# Fitting a nanobody to the surface of a nitroreductase

The surface covered by this nanobody lay on a nitroreductase from Mycobacteriaceae, where the end of a helix turned into a group of strands. Small residues, including alanine, glycine and serine, made up much of the patch, alongside threonine, histidine, valine and several charged side chains.

Target sequence: MLTDTPLIRGVVRRFNKHALNPAMMHLAGRRHWYAAVMRHTGRRSGRHYATPVVADRVANGFIVPLPYGTDVDWLRNVQASGAAAVSVGGHTYDVVEPEIIDAATAGPQLSPRRRRVFQAFGIKRFVKLKMDRS

Starting nanobody sequence: QVQLQESGGGLVQAGGSLRLSCAASGYTSSIVYTGWYRQAPGKEREFVAAITSSGVTVYADSVKGRFTISRDNAKNTVYLQMNSLKPEDTAVYYCAATSLRNGKPDIYWGQGTQVTVSS

In silico complex, binder last:
Amino acid sequence: MLTDTPLIRGVVRRFNKHALNPAMMHLAGRRHWYAAVMRHTGRRSGRHYATPVVADRVANGFIVPLPYGTDVDWLRNVQASGAAAVSVGGHTYDVVEPEIIDAATAGPQLSPRRRRVFQAFGIKRFVKLKMDRS
Amino acid sequence: QVQLQESGGGLVQAGGSLRLSCAASGYTSSIVYTGWYRQAPGKEREFVAAITSSGVTVYADSVKGRFTISRDNAKNTVYLQMNSLKPEDTAVYYCAATSLRNGKPDIYWGQGTQVTVSS
């Protein structure tokens, strides 16, 4: 089929750069998988954006998996501004100090079940965001 | 609204030093992140250094060990001490500050200050 050719496969990967990856889209039938929203400011435009994300609450902040790696616009915006907000569960949390961490660093901070899920999807990179008290 | 004013740029010979200042005014209590960026002619703007409200500093690899960012909270001013300057440090240096209010980060930019390093 068309999805099996290298060109079509390349187009699908590029298209998913700004959306859910295919494995996470399969889980999208559980409408609450992307239960969080990352609110960030465009590093060139200055405009506000809201991007659906997976965000796991941890001590002093959130860990967000990066299924498309670190070369995604919302993460570049958060790194450039040093700040963002995470909306989840009807609450909005101001977060600062984004830090890219690997699975070995993220895993111990996650519940065993969440760690196994992210491991099964091959998630290698995460961003940790610290809760802003100020 | 936050306004940023850079100062301290100029012409300096290679190996020399400059100290840039970024003075913030307006609603400065919400600033959580202040950084320096630079843009050379024909190149994309690149990150140089930043300091958070908690005092954590971050540096680009190209400036580590030569540049130091610091903050004077009483003056709402962030400094970039640039030592051992090289011709490739020549650029317009921009200060940027992120204000975080009501779940919305806002970025404010200064007008820029020219740094020219001659060999």
């Amino acid at each position: 089929m068309l999805t099996d050719t290298p060109l079509i496969r390349g187009v699908v990967r590029r298209f998913n750069k700004h959306a859910l990856n295919p494995a996470m889209m399969h889980l999208a039938g559980r409408r609450h998988w992307y239960a969080a929203v990352m609110r960030h400011t465009g590093r060139r435009s200055g405009r506000h954006y809201a991007t659906p994300v997976v965000a796991d609450r941890v001590a002093n902040g959130f860990i967000v998996p990066l299924p498309y790696g670190t070369d995604v616009d919302w993460l570049r915006n958060v790194q450039a501004s040093g700040a963002a907000a995470v909306s989840v569960g009807g609450h909005t949390y101001d977060v600062v100090e984004p830090e890219i961490i690997d699975a070995a660093t993220a895993g111990p901070q996650l519940s065993p079940r969440r760690r196994r899920v992210f491991q099964a999807f091959g998630i290698k990179r995460f961003v940790k965001l610290k809760m802003d008290r100020s | 609204q936050v306004q940023l004013q850079e100062s301290g740029g100029g012409l300096v010979q290679a190996g020399g030093s400059l100290r840039l200042s970024c003075a913030a005014s307006g609603y400065t209590s919400s600033i959580v992140y202040t950084g320096w960026y630079r843009q050379a002619p024909g190149k994309e703007r690149e990150f140089v250094a930043a300091i958070t409200s908690s005092g954590v500093t971050v540096y680009a690899d190209s400036v580590k060990g030569r540049f130091t960012i610091s903050r004077d909270n009483a003056k709402n001013t962030v400094y970039l001490q640039m030592n051992s300057l090289k011709p490739e440090d020549t650029a317009v240096y921009y200060c940027a500050a992120t204000s975080l209010r009501n779940g919305k980060p806002d970025i404010y930019w200064g007008q820029g200050t020219q740094v020219t390093v001659s060999s």

The nanobody's CDR1 loop rested against target Ser81, Gly82 and Val96, its CDR2 gathered around target Glu97, and its CDR3 spread over the strands carrying target Thr41, His48, Ala83 and Asp94. Residues are numbered sequentially along each chain, without an antibody numbering scheme.

Each mutant was made from, and compared with, the best design so far, called the template. All structures and effects on binding were computed rather than measured.

## 1. D106S

D106S, in CDR3, brought a large predicted loss. The nanobody's Asp106 had formed a hydrogen bond with target His48, whereas the serine mutant could not be placed reliably on the target. That left no new contacts to explain the loss, and the starting design remained the template.

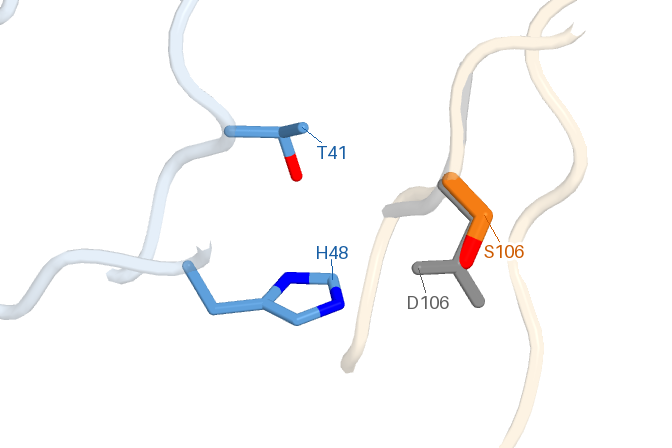
D106S beside target Thr41 and His48, with the old side chain in gray, the new one in orange and target residues in blue. Here and below, any dashes link polar atoms that lie close in one sampled model; only those that persist from model to model count as bonds in the text.

## 2. Y33R

The CDR1 mutant Y33R outperformed the template in silico. Tyr33 had leaned against target Ser81 and Gly82. Arg33 still touched Gly82 and added hydrogen bonds to the backbone of target Gln79 and Ala80. Carbonyl oxygens are often exposed where a helix ends, which probably suited a long, positively charged donor.

Elsewhere, nanobody Pro105 lost its backbone hydrogen bond to target His48, and nanobody Ile107 lost contact with target Thr41. Even so, Y33R was carried forward.

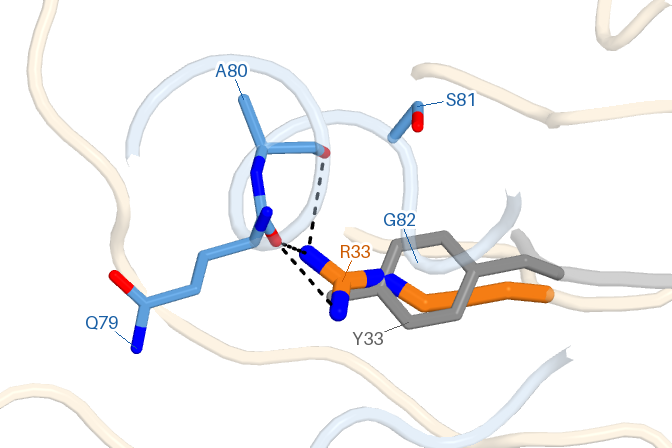
Y33R with target Gln79, Ala80, Ser81 and Gly82.

## 3. V32I

With V32I, also in CDR1, the design underperformed in silico by a wide margin. Val32 had made a nonpolar contact with target Val96, and the isoleucine version gave no trustworthy complex. Isoleucine is only one carbon larger, so the site may have had little room to spare.

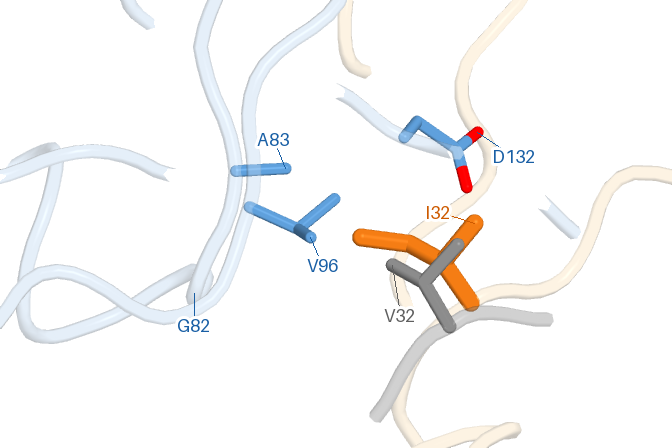
V32I among target Gly82, Ala83, Val96 and Asp132.

## 4. L100W

A large predicted loss followed L100W in CDR3. Leu100 had nestled against target Ala83 and Asp94, but with tryptophan the nanobody's position became uncertain. The broad, rigid indole ring may have been too bulky to lie against these strands.

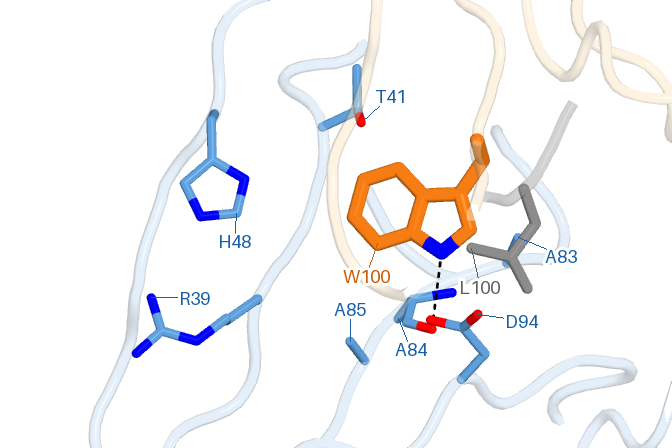
L100W with target Arg39, Thr41, His48, Ala83, Ala84, Ala85 and Asp94.

## 5. V56Y

The CDR2 substitution V56Y produced a predicted loss. Tyrosine lay against target Glu97 just as valine had, so the larger side chain found no new partner. Meanwhile, nanobody Arg33 lost its hydrogen bond to the backbone of target Ala80, suggesting that making room for the ring disturbed the fit at the helix.

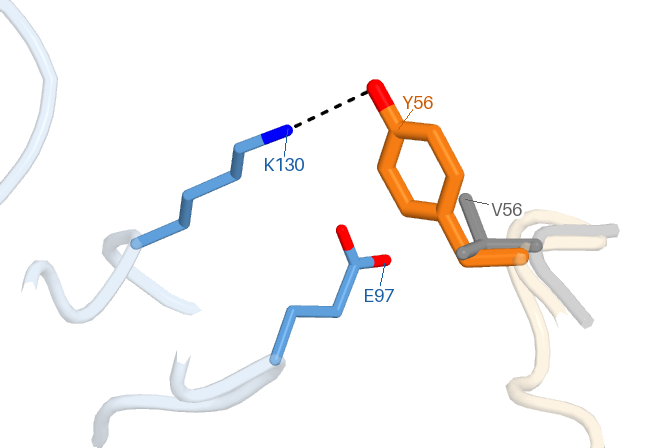
V56Y near target Glu97 and Lys130.

## 6. D106T

D106T left predicted binding essentially unchanged. The hydrogen bond from Asp106 to target His48 disappeared, and threonine made no consistent contact in its place. That bond therefore seemed dispensable, and its removal alone could not account for the serine result. The template kept aspartate.

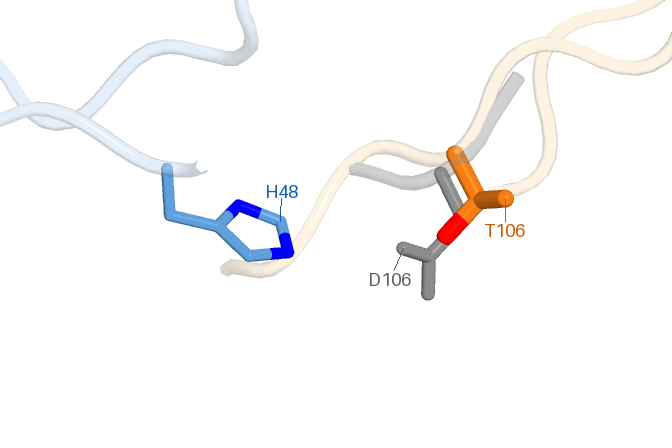
D106T next to target His48.

## 7. R33N

R33N substantially underperformed the template in silico. Arg33 had bonded to the backbone of target Gln79 and Ala80 while touching Gly82, but no dependable arrangement emerged with asparagine. Asparagine can also donate hydrogen bonds, so its shorter reach or lack of charge was the likelier problem.

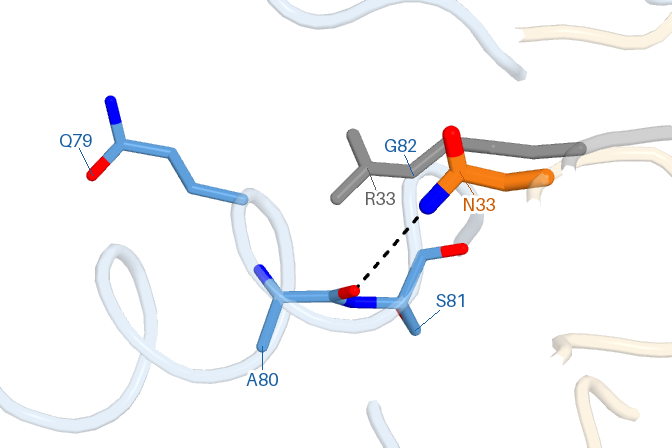
R33N alongside target Gln79, Ala80, Ser81 and Gly82.

## 8. L100N

For L100N, the result was a predicted loss. Asn100 preserved leucine's contacts with target Ala83 and Asp94 and even added a hydrogen bond to target Asp132. A polar amide must shed water to enter an interface, and the new bond may not have repaid that cost. Together with the tryptophan mutant, this pointed to a preference for a medium-sized nonpolar side chain.

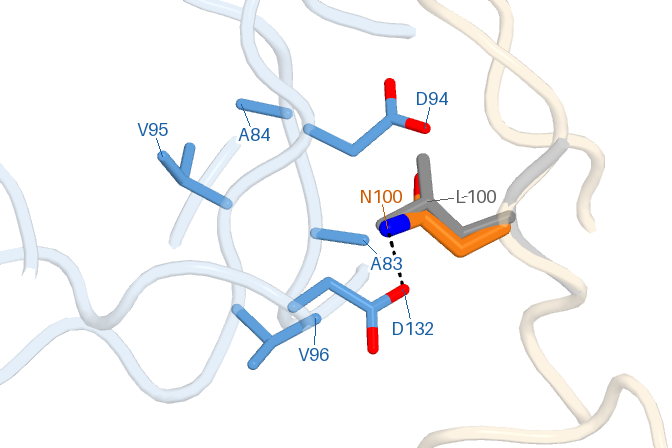
L100N among target Ala83, Ala84, Asp94, Val95, Val96 and Asp132.

## 9. G103A

The CDR3 mutant G103A roughly matched the template in silico. Glycine had hydrogen-bonded to target Asp94 through its backbone, and alanine did the same, so the extra methyl group appeared to be tolerated. Nanobody Pro105 also picked up a contact with target Ala84, without a clear benefit. Glycine was retained.

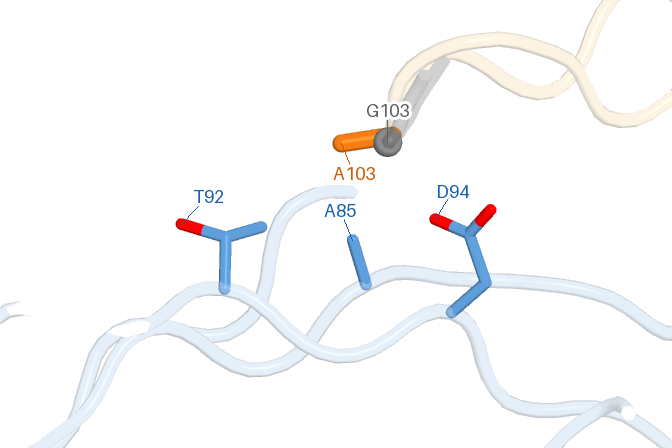
G103A with target Ala85, Thr92 and Asp94.

## 10. R33K

R33K gave neither a clear predicted gain nor a loss. Lysine reproduced arginine's hydrogen bonds to the backbone of target Gln79 and Ala80, although the contact with Gly82 dropped away. A long side chain with a positive tip seemed to matter more than the exact shape of that tip. Arginine stayed in the template.

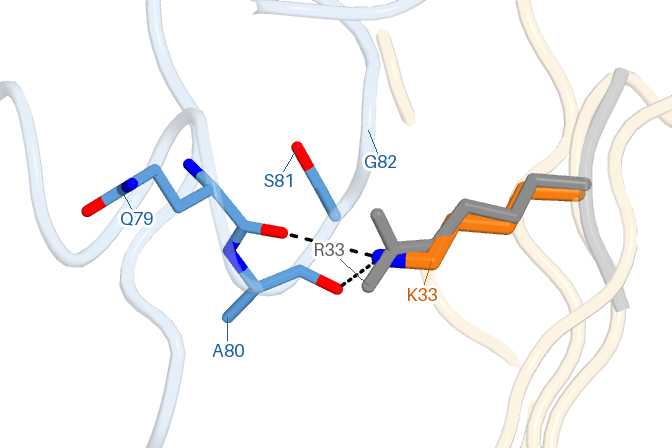
R33K beside target Gln79, Ala80, Ser81 and Gly82.

## 11. P105V

P105V, in CDR3, delivered a large predicted gain. Pro105 had touched target Ala83 and made a backbone hydrogen bond to target Thr41. Val105 kept these, added a backbone hydrogen bond to target His48, and settled against Thr41 and Ala84 as well. Nearby, the backbone of nanobody Asn102 gained a hydrogen bond to target Asp94.

Proline's ring restricts the backbone and leaves it without an amide hydrogen. Valine probably let the loop lie more closely along the strands while supplying a compact nonpolar surface. This mutant became the template.

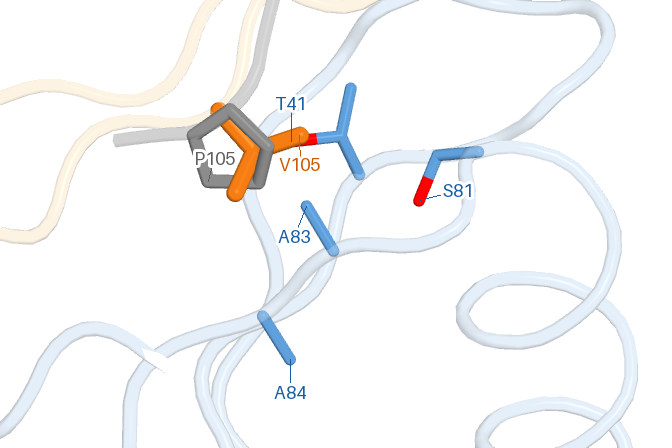
P105V with target Thr41, Ser81, Ala83 and Ala84.

## 12. V105T

Against the new template, V105T underperformed sharply in silico. Threonine held on to target Thr41 through both side-by-side contact and the backbone hydrogen bond, but lost valine's bond to target His48 and its contacts with Ala83 and Ala84. The two side chains have nearly the same shape, so a hydroxyl was probably a poor replacement for a methyl beside those alanines.

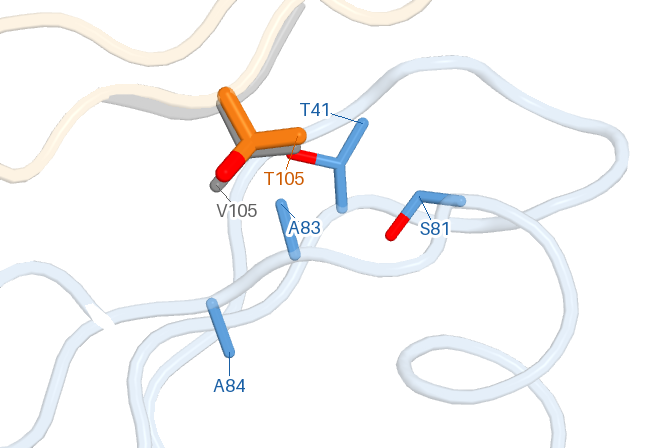
V105T beside target Thr41, Ser81, Ala83 and Ala84.

## 13. R101L

Predicted binding held steady with R101L in CDR3. Arginine had only grazed target Asp94, and leucine did no more. Although an arginine near an aspartate might suggest a salt bridge, the charge apparently contributed little here. The substitution was not carried forward.

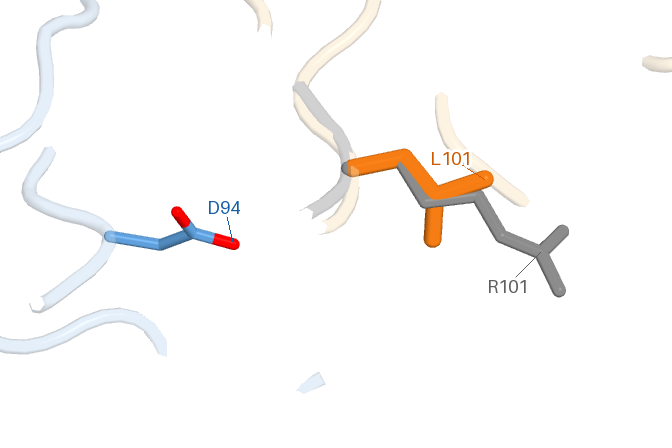
R101L near target Asp94.

## 14. T52K

In CDR2, T52K caused a large predicted loss. Thr52 had both touched and hydrogen-bonded to target Glu97. Lysine stayed in contact but made no such bond, and nanobody Val56 lost its own contact with that glutamate. Despite its complementary charge, lysine was probably too long for a spot where a short hydroxyl already reached its partner.

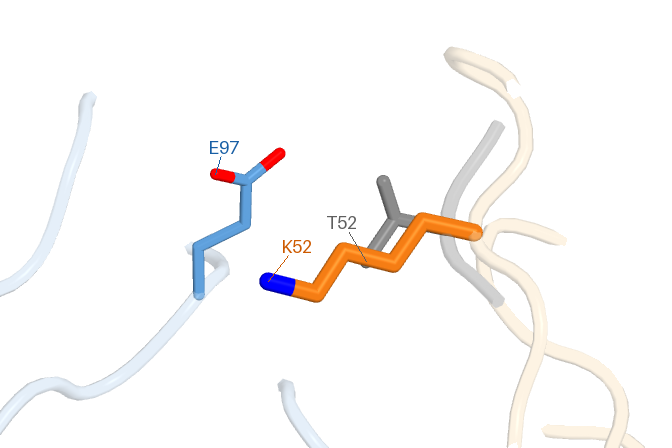
T52K next to target Glu97.

## 15. D106I

D106I performed on a par with the template in silico and was not adopted. Isoleucine merely brushed target His48, again suggesting that aspartate's hydrogen bond was optional. Threonine and isoleucine both branch close to the backbone and may have supported the loop in a way serine could not, but the contacts did not settle this.

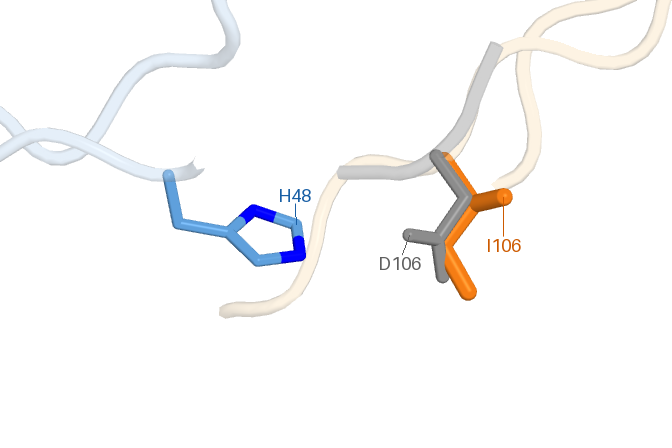
D106I alongside target His48.

## 16. R33V

R33V led to a steep predicted loss. In this template, Arg33 had bonded to the backbone of target Gln79 and Ala80 and rested on Ser81 and Gly82. Valine retained only the Gly82 contact. Its short hydrocarbon side chain cannot donate hydrogen bonds, consistent with the helix end favoring a long, positive partner.

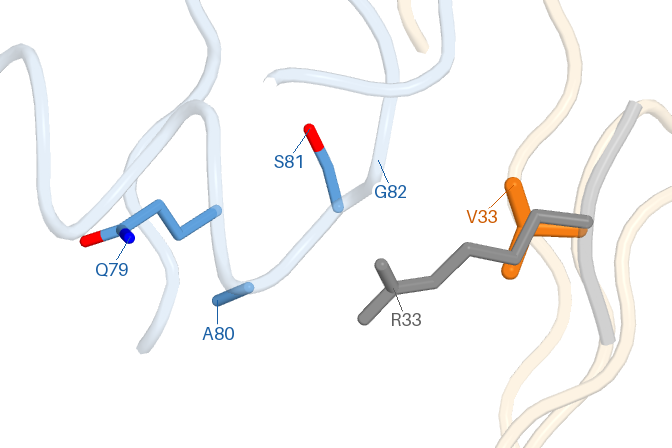
R33V with target Gln79, Ala80, Ser81 and Gly82.

## The final design

The best design overall carried Y33R and P105V. It far outperformed the starting nanobody in silico, and its interface was modelled with confidence.

Final nanobody sequence: QVQLQESGGGLVQAGGSLRLSCAASGYTSSIVRTGWYRQAPGKEREFVAAITSSGVTVYADSVKGRFTISRDNAKNTVYLQMNSLKPEDTAVYYCAATSLRNGKVDIYWGQGTQVTVSS

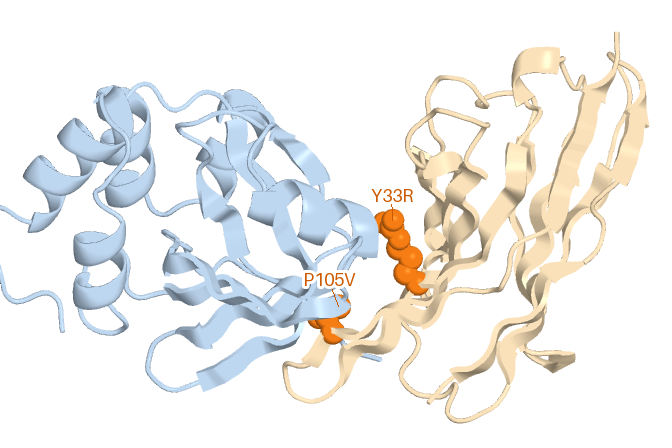
The whole final complex, with the target in pale blue, the nanobody in pale orange and the Y33R and P105V side chains as orange spheres.

## What this target wants from a binder

At the helix end, the predictions favored a long, positive side chain at nanobody position 33, either arginine or lysine, to reach the backbone of target Gln79 and Ala80. Tyrosine ranked lower, and asparagine and valine much lower. Nanobody Tyr37 and Thr98 also bonded to the backbone of this helix, and framework Glu44 formed a salt bridge with target Arg44, though none of these was varied.

Along the strands, the predictions favored modestly sized nonpolar side chains: valine at nanobody positions 32 and 105, and leucine at 100. The CDR3 backbone supplied hydrogen bonds to target Thr41, His48 and Asp94. Around target Glu97, compact Thr52 and Val56 were preferred to the larger replacements tried, with nanobody Ser54 adding a hydrogen bond.

The choices to avoid, by these predictions, were extra bulk at nanobody positions 32, 52, 56 and 100, polar side chains at 100 and 105, and proline at 105. Position 101 tolerated leucine and 103 tolerated alanine, while 106 accepted aspartate, threonine or isoleucine but not serine.